# Side-chain edits in a minibinder against an Aestuariivirga host attachment protein

The site on this host attachment protein from Aestuariivirga mixes small side chains and accessible backbone with charged groups. A binder must cover a partly nonpolar surface while giving its polar atoms partners to replace the water they lose.

Target sequence: MKRLNHNARVLVTDGGRATVFRNAGQVGQPDLVPLKAYHQDNPPNREQATDKPSRVMESVGSSRSSAEQPDYHQMTEDRFVKGIAADMAKDLTAGEFTDIVVVAPPVAMGVWRKAVAPALARATLGEITKDLTKHTAPAIAEIVVKALEGS

Starting 90-residue minibinder: SELARIMREVLRKVEEIVRKYADNRKEIIEEMAILAIDTIRGVEDERERERLRELFKALRKAIADPKLDPEEIIEEVRRIVAEFLRREGQ

The two are predicted to dock like this:
């Protein structure tokens, strides 16, 4: 049985927006407060150019570029989720938290699982494959606690 | 105290990590994070968990300092742990 301890992080994302909550409460009395928010609000050309400065040459390989088009929506979601994982790994290694629960739809969760470094994987208490981005913090807390108790 | 015992154990483990990965600062930082997770999860009292978080933050800063070589990191880690132990009445 896993518990949502004080100071644990809860990441809630749909692959285009994300909120990281901190549990300011104690075990059994969760109190999720928003800590960070992430957005990918991208006009295709400007955002893609900003996100891929030195890597454009790899994606523009002449023979493959002319025959196959990259799925920029999937590539953008991949970079978004990977960026969050890197940012949270930085906070983790700086000692800001030790426990995280990740809440994301299946595709974003798959990206998360591939993106996490060993310490962040160790810190991950649970993965909830749902889109809870439109739920209130109390509703998210209830769902997370029940999911951890059931595991 | 039990917290002091844990801090001394952390010191020994951090020294081992630094010696094992001496020329790979990123690996030392990664292993330190895993040690922090495992150590803090083993402690029920929230005040003691917070004290350990403070300790690991201080150790992380020493390990990340590019001006320190591995021997200097070990000396700084020892100094930091000794200071924390002093506050615990050790």
């Amino acid at each position: 049985m896993k518990r949502l301890n004080h100071n644990a992080r809860v990441l809630v994302t749909d692959g285009g927006r994300a909120t990281v909550f901190r549990n300011a409460g104690q075990v059994g009395q969760p109190d999720l407060v928003p800590l960070k928010a992430y957005h990918q609000d991208n006009p295709p050309n400007r955002e893609q150019a900003t996100d891929k400065p030195s890597r454009v040459m790899e994606s523009v390989g002449s023979s493959r570029s002319s025959a196959e088009q990259p799925d920029y929506h999937q590539m953008t979601e991949d970079r978004f989720v990977k960026g969050i994982a890197a940012d949270m790994a930085k906070d983790l290694t700086a000692g800001e938290f030790t426990d995280i629960v990740v809440v994301a739809p299946p595709v974003a969760m798959g990206v998360w699982r591939k993106a996490v470094a060993p310490a962040l994987a160790r810190a991950t208490l649970g993965e909830i494959t749902k889109d809870l981005t439109k739920h209130t913090a109390p509703a998210i807390a209830e769902i997370v606690v029940k999911a951890l108790e059931g595991s | 105290s039990e917290l002091a015992r844990i801090m001394r154990e952390v010191l020994r483990k951090v020294e081992e990590i630094v010696r094992k990965y001496a020329d790979n600062r990123k690996e030392i930082i990664e292993e330190m994070a895993i040690l922090a997770i495992d150590t803090i999860r083993g402690v029920e009292d929230e005040r003691e968990r917070e004290r350990l978080r403070e300790l690991f933050k201080a150790l992380r800063k020493a390990i990340a300092d590019p001006k320190l070589d591995p021997e200097e990191i070990i000396e700084e880690v020892r100094r930091i742990v000794a200071e924390f132990l002093r506050r615990e009445g050790q």

All structures and binding outcomes described here were computed, not measured. Each round applied one edit to the working design, the best obtained so far, and was compared with it. At the start, the binder met the target through helices 2 and 3.

## Contacts around the target's E96, T93 and A119

In round 1, K to H at position 57 of the binder was expected to lower affinity sharply. K57, on helix 3, had rested against the target's G95 and formed a salt bridge with E96. Histidine, shorter and mostly uncharged, kept no consistent contact, which suggested a need for reach and positive charge. The edit was discarded.

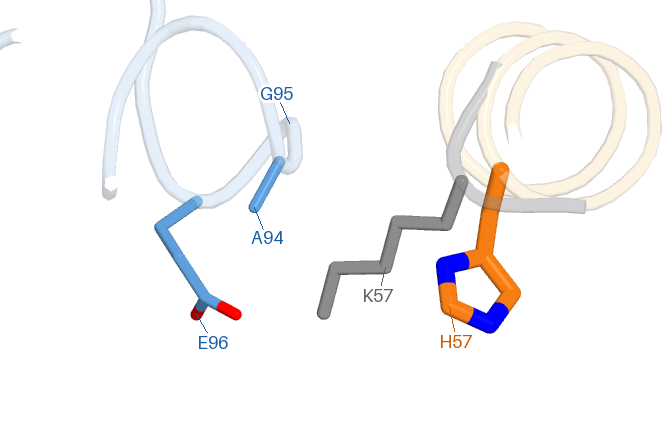
K to H at position 57 is shown near A94, G95 and E96, with the old side chain gray, the new one orange and target residues blue. Dashes in these pictures mark polar contacts in a single prediction; the text goes by what most predictions agree on, which may be fewer bonds.

Round 2 tested I to H at position 29, and the predicted effect on binding was destabilizing. I29, on helix 2, had lain against the target's T93, which histidine only grazed. The binder's R60 gained contact with the target's G95 while K57 lost it. Looser coverage of T93 may have contributed, and isoleucine stayed.

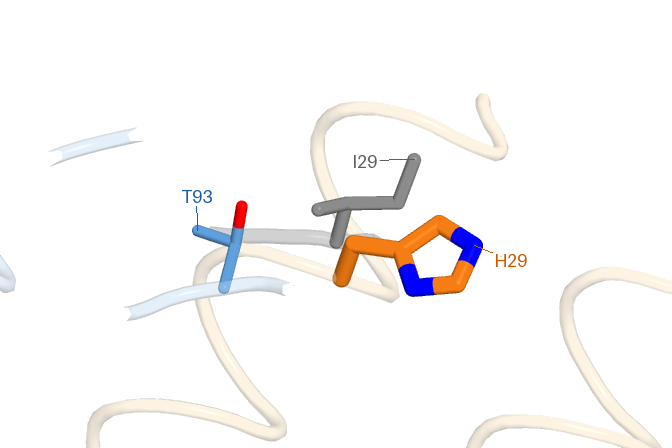
I to H at position 29 is shown with the target's T93.

Swapping E to D at position 30 in round 3 left a much weaker predicted binder. E30, on helix 2, had contacted the target's A119 and hydrogen-bonded to its backbone. Aspartate retained the charge but only brushed T93, apparently because it was one methylene too short to reach A119. Glutamate was retained.

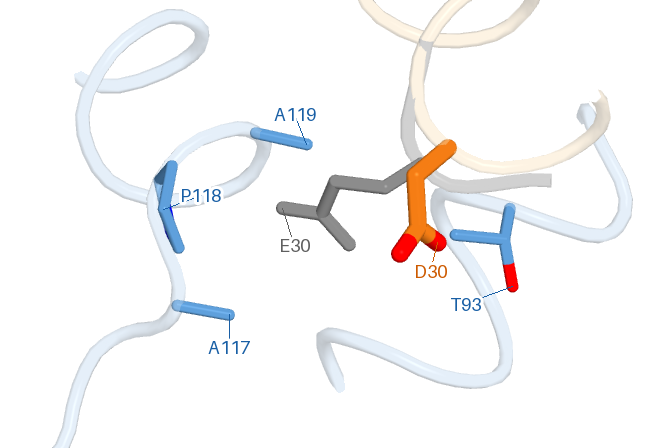
E to D at position 30 is shown with the target's T93, A117, P118 and A119.

With I to Y at position 34 in round 4, modelled binding deteriorated greatly. I34, on helix 2, had sat against the target's P118 and A119. The tyrosine variant could not be placed reliably on the target, so its contacts were unknown, although a large ring may have been hard to accommodate. It was dropped.

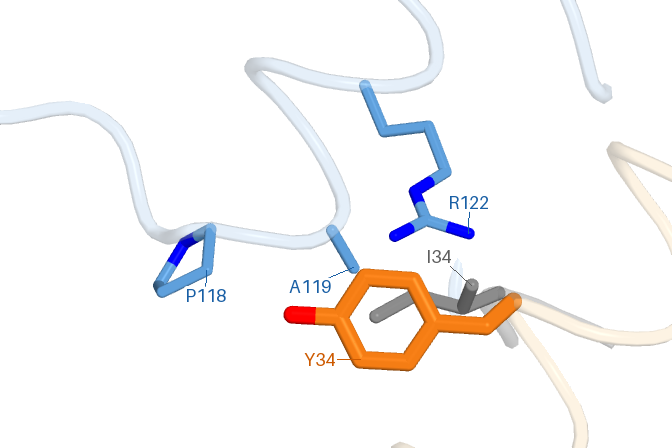
I to Y at position 34 is shown with the target's P118, A119 and R122.

## Helix 3 opposite H6 and T93

Round 5 changed E to Q at position 46, and computed binding strength increased. Both side chains lay against the target's H6, but the variant gained a hydrogen bond from the binder's R53 to the backbone of the target's G95. Removing a negative charge may have freed that arginine or subtly shifted helix 3. The Q46 variant became the working design.

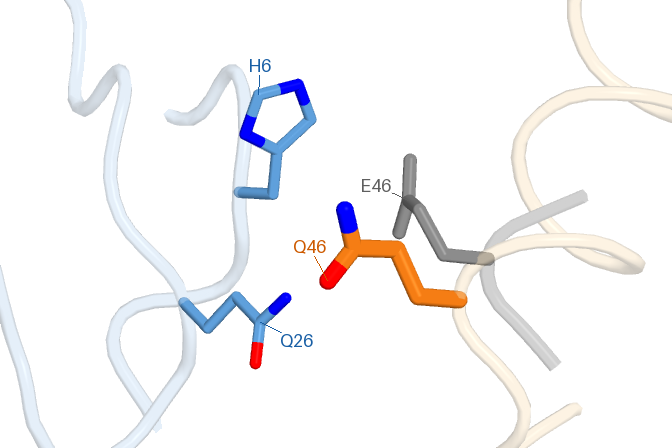
E to Q at position 46 is shown with the target's H6 and Q26.

In round 6, R to H at position 60 was predicted to favor binding. Like arginine, histidine hydrogen-bonded to the backbone of the target's T93 and rested against T93 and A94, so the contacts did not explain the gain. A less flexible side chain might make the same bond at a lower entropic cost. H60 was carried forward alongside Q46.

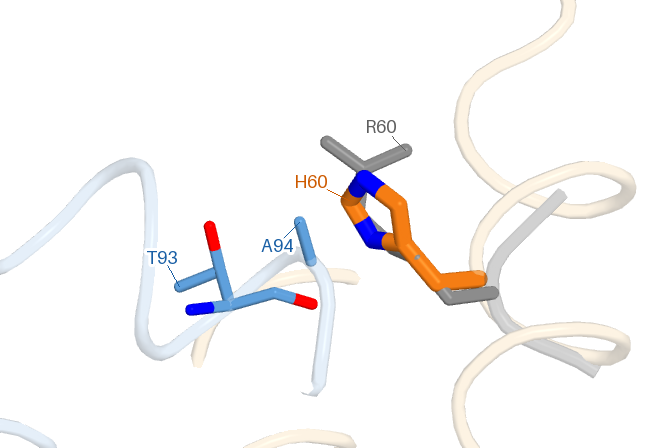
R to H at position 60 is shown with the target's T93 and A94.

## Helix 2 from T93 to R122

Round 7 introduced A to I at position 33, which was expected to reduce affinity substantially. Alanine had touched the target's T93, and isoleucine reached L92 and A119 as well. However, the binder's I29 lost its contact with T93, and E30 no longer rested against A119. The added bulk probably wedged these neighbors away, and alanine was kept.

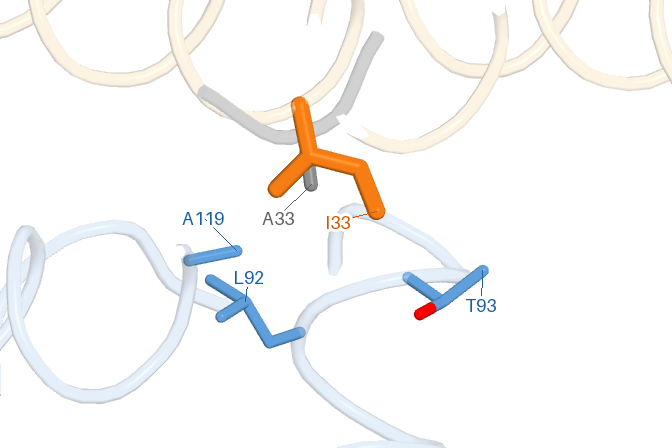
A to I at position 33 is shown with the target's L92, T93 and A119.

Round 8 repeated I to H at position 29, now with Q46 and H60 present, and the predicted effect was roughly neutral. Histidine preserved isoleucine's contact with the target's T93 and added a hydrogen bond to its backbone. The binder's I34 and D38 gained close contact with R122, while E30 lost P118 and I37 lost L92. Together with round 2, this suggested that histidine's fit depended on the surrounding design. I29 remained.

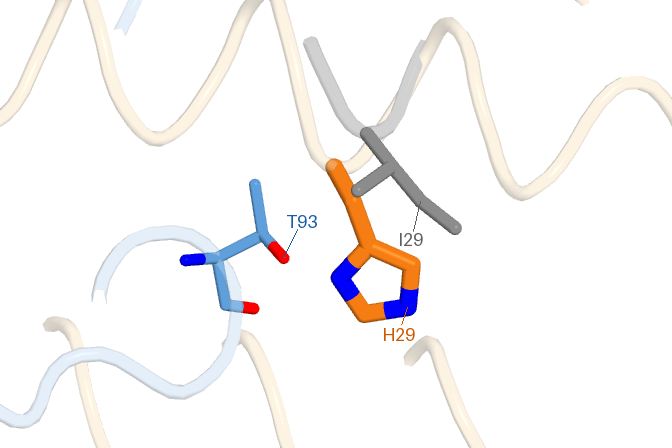
I to H at position 29 is shown beside the target's T93.

Substituting I to V at position 37 in round 9 left a binder of about equal predicted strength. Valine kept isoleucine's contacts with the target's T98, R122 and A123 but not L92, and the binder's R41 lost its hydrogen bond to the A123 backbone. The smaller branched side chain evidently covered enough of this patch, but the working design was unchanged.

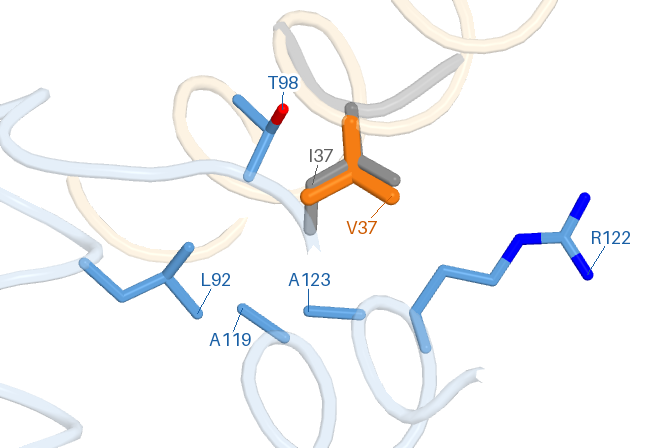
I to V at position 37 is shown with the target's L92, T98, A119, R122 and A123.

With D to L at position 38 in round 10, modelled binding weakened. D38 had formed a salt bridge with the target's R122, whereas leucine made only glancing contact. A hydrocarbon side chain cannot pair with the arginine's charge, which likely accounted for the loss. The edit was set aside.

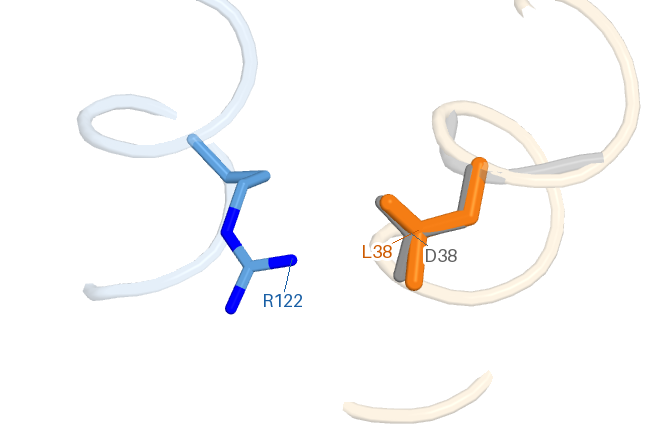
D to L at position 38 is shown with the target's R122.

## Both helices opposite D99, R122 and E96

Round 11 changed R to Y at position 49, and computed affinity decreased. R49, on helix 3, had lain against the target's N5 and formed a salt bridge with D99. Tyrosine instead contacted and hydrogen-bonded to N7, and the bond from the binder's R53 to the G95 backbone disappeared. The new neutral interaction seemed a poor exchange for these, and arginine stayed.

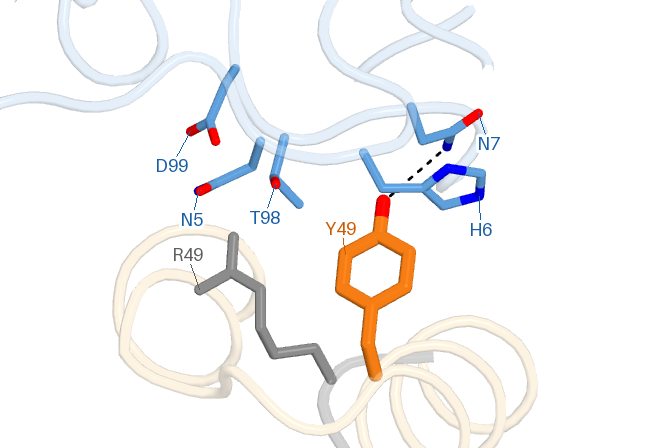
R to Y at position 49 is shown with the target's N5, H6, N7, T98 and D99.

In round 12, I to V at position 34 was predicted to disfavor binding. Valine kept contact with the target's A119 but traded P118 for R122. Since both a smaller and a larger residue had fared worse, isoleucine appeared well sized for the nonpolar P118–A119 surface, and it was retained.

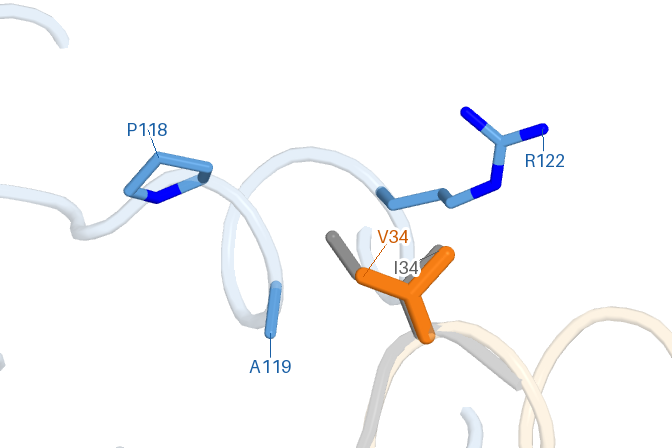
I to V at position 34 is shown with the target's P118, A119 and R122.

Round 13 revisited E to D at position 30, which was expected to lower affinity steeply. Glutamate's contacts with the target's P118 and A119, including the backbone hydrogen bond, gave way to a faint touch on T93. The binder's I34 gained R122 and I37 gained A119, while R41 lost its bond to the A123 backbone. As in round 3, length seemed decisive, and E30 stayed.

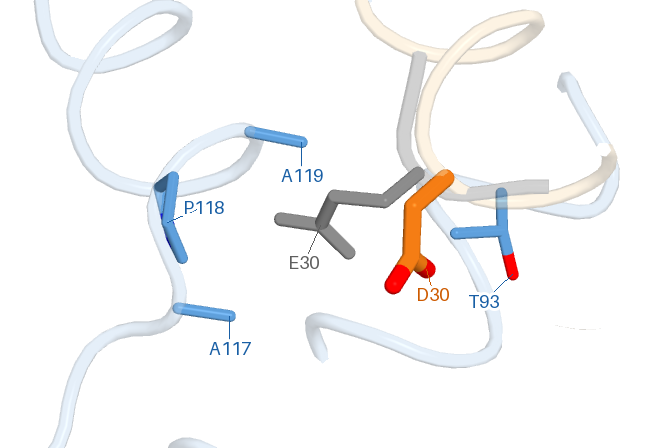
E to D at position 30 is shown beside the target's T93, A117, P118 and A119.

Round 14 tested D to I at position 38, with a destabilizing predicted effect on binding. Isoleucine gave up the salt bridge and scarcely met the target's R122, although the binder's R41 settled against A123. The agreement with leucine pointed to the missing charge rather than side-chain shape. The edit was discarded.

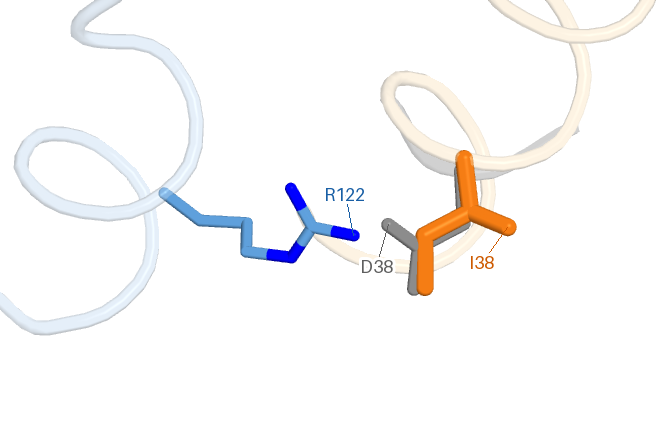
D to I at position 38 is shown with the target's R122.

Swapping K to T at position 57 in round 15 left a weaker predicted binder. Threonine only skimmed the target's A94 and G95, losing lysine's firmer G95 contact and its salt bridge with E96. Like histidine, it probably lacked the necessary length and charge. Lysine was kept.

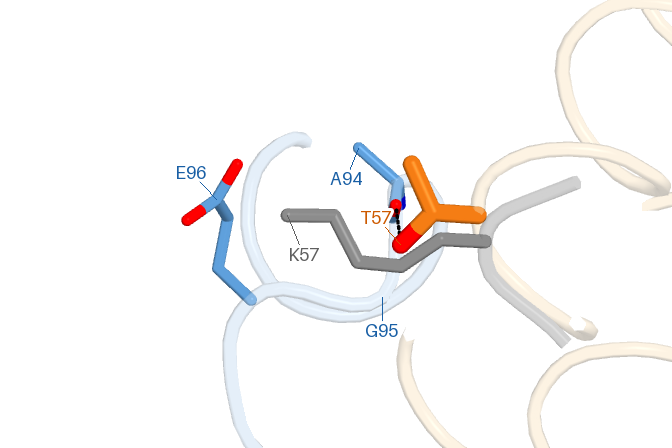
K to T at position 57 is shown with the target's A94, G95 and E96.

## The resulting complex

The best design overall came from round 6 and carried E to Q at position 46 and R to H at position 60. Its predicted binding was far better than that of the starting design, and its interface was modelled with confidence.

Final sequence: SELARIMREVLRKVEEIVRKYADNRKEIIEEMAILAIDTIRGVEDQRERERLRELFKALHKAIADPKLDPEEIIEEVRRIVAEFLRREGQ

In this model, the binder's Q46 also hydrogen-bonded to the target's Q26, I40 lay against T98, and the loop residue E44 formed a salt bridge with R3.

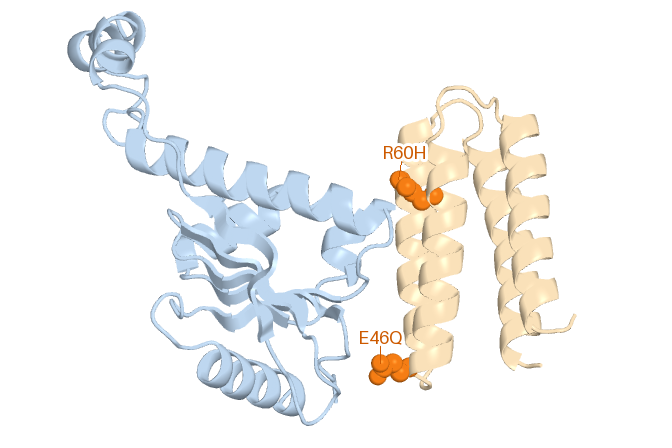
The whole final complex is shown with the target pale blue, the binder pale orange and the side chains that differ from the start as orange spheres.

## What the target wants from a binder

On binder helix 2, the predictions favored closely sized side chains: isoleucine at 29 and a small alanine at 33 against the target's T93, isoleucine at 34 against P118 and A119, and isoleucine or valine at 37 against T98, R122 and A123. Position 30 called for glutamate's reach to the A119 backbone.

They also favored complementary charges, with binder D38 opposite the target's R122, R49 opposite D99 and K57 opposite E96. Binder R41 paired with D99 too, but was never varied. On helix 3, neutral glutamine was preferred to glutamate at 46, beside the target's H6, and histidine to arginine at 60, beside T93.

The predictions argued against adding bulk at 33 or 34, shortening the side chain at 30 or 34, and replacing the charges at 38, 49 or 57 with neutral residues.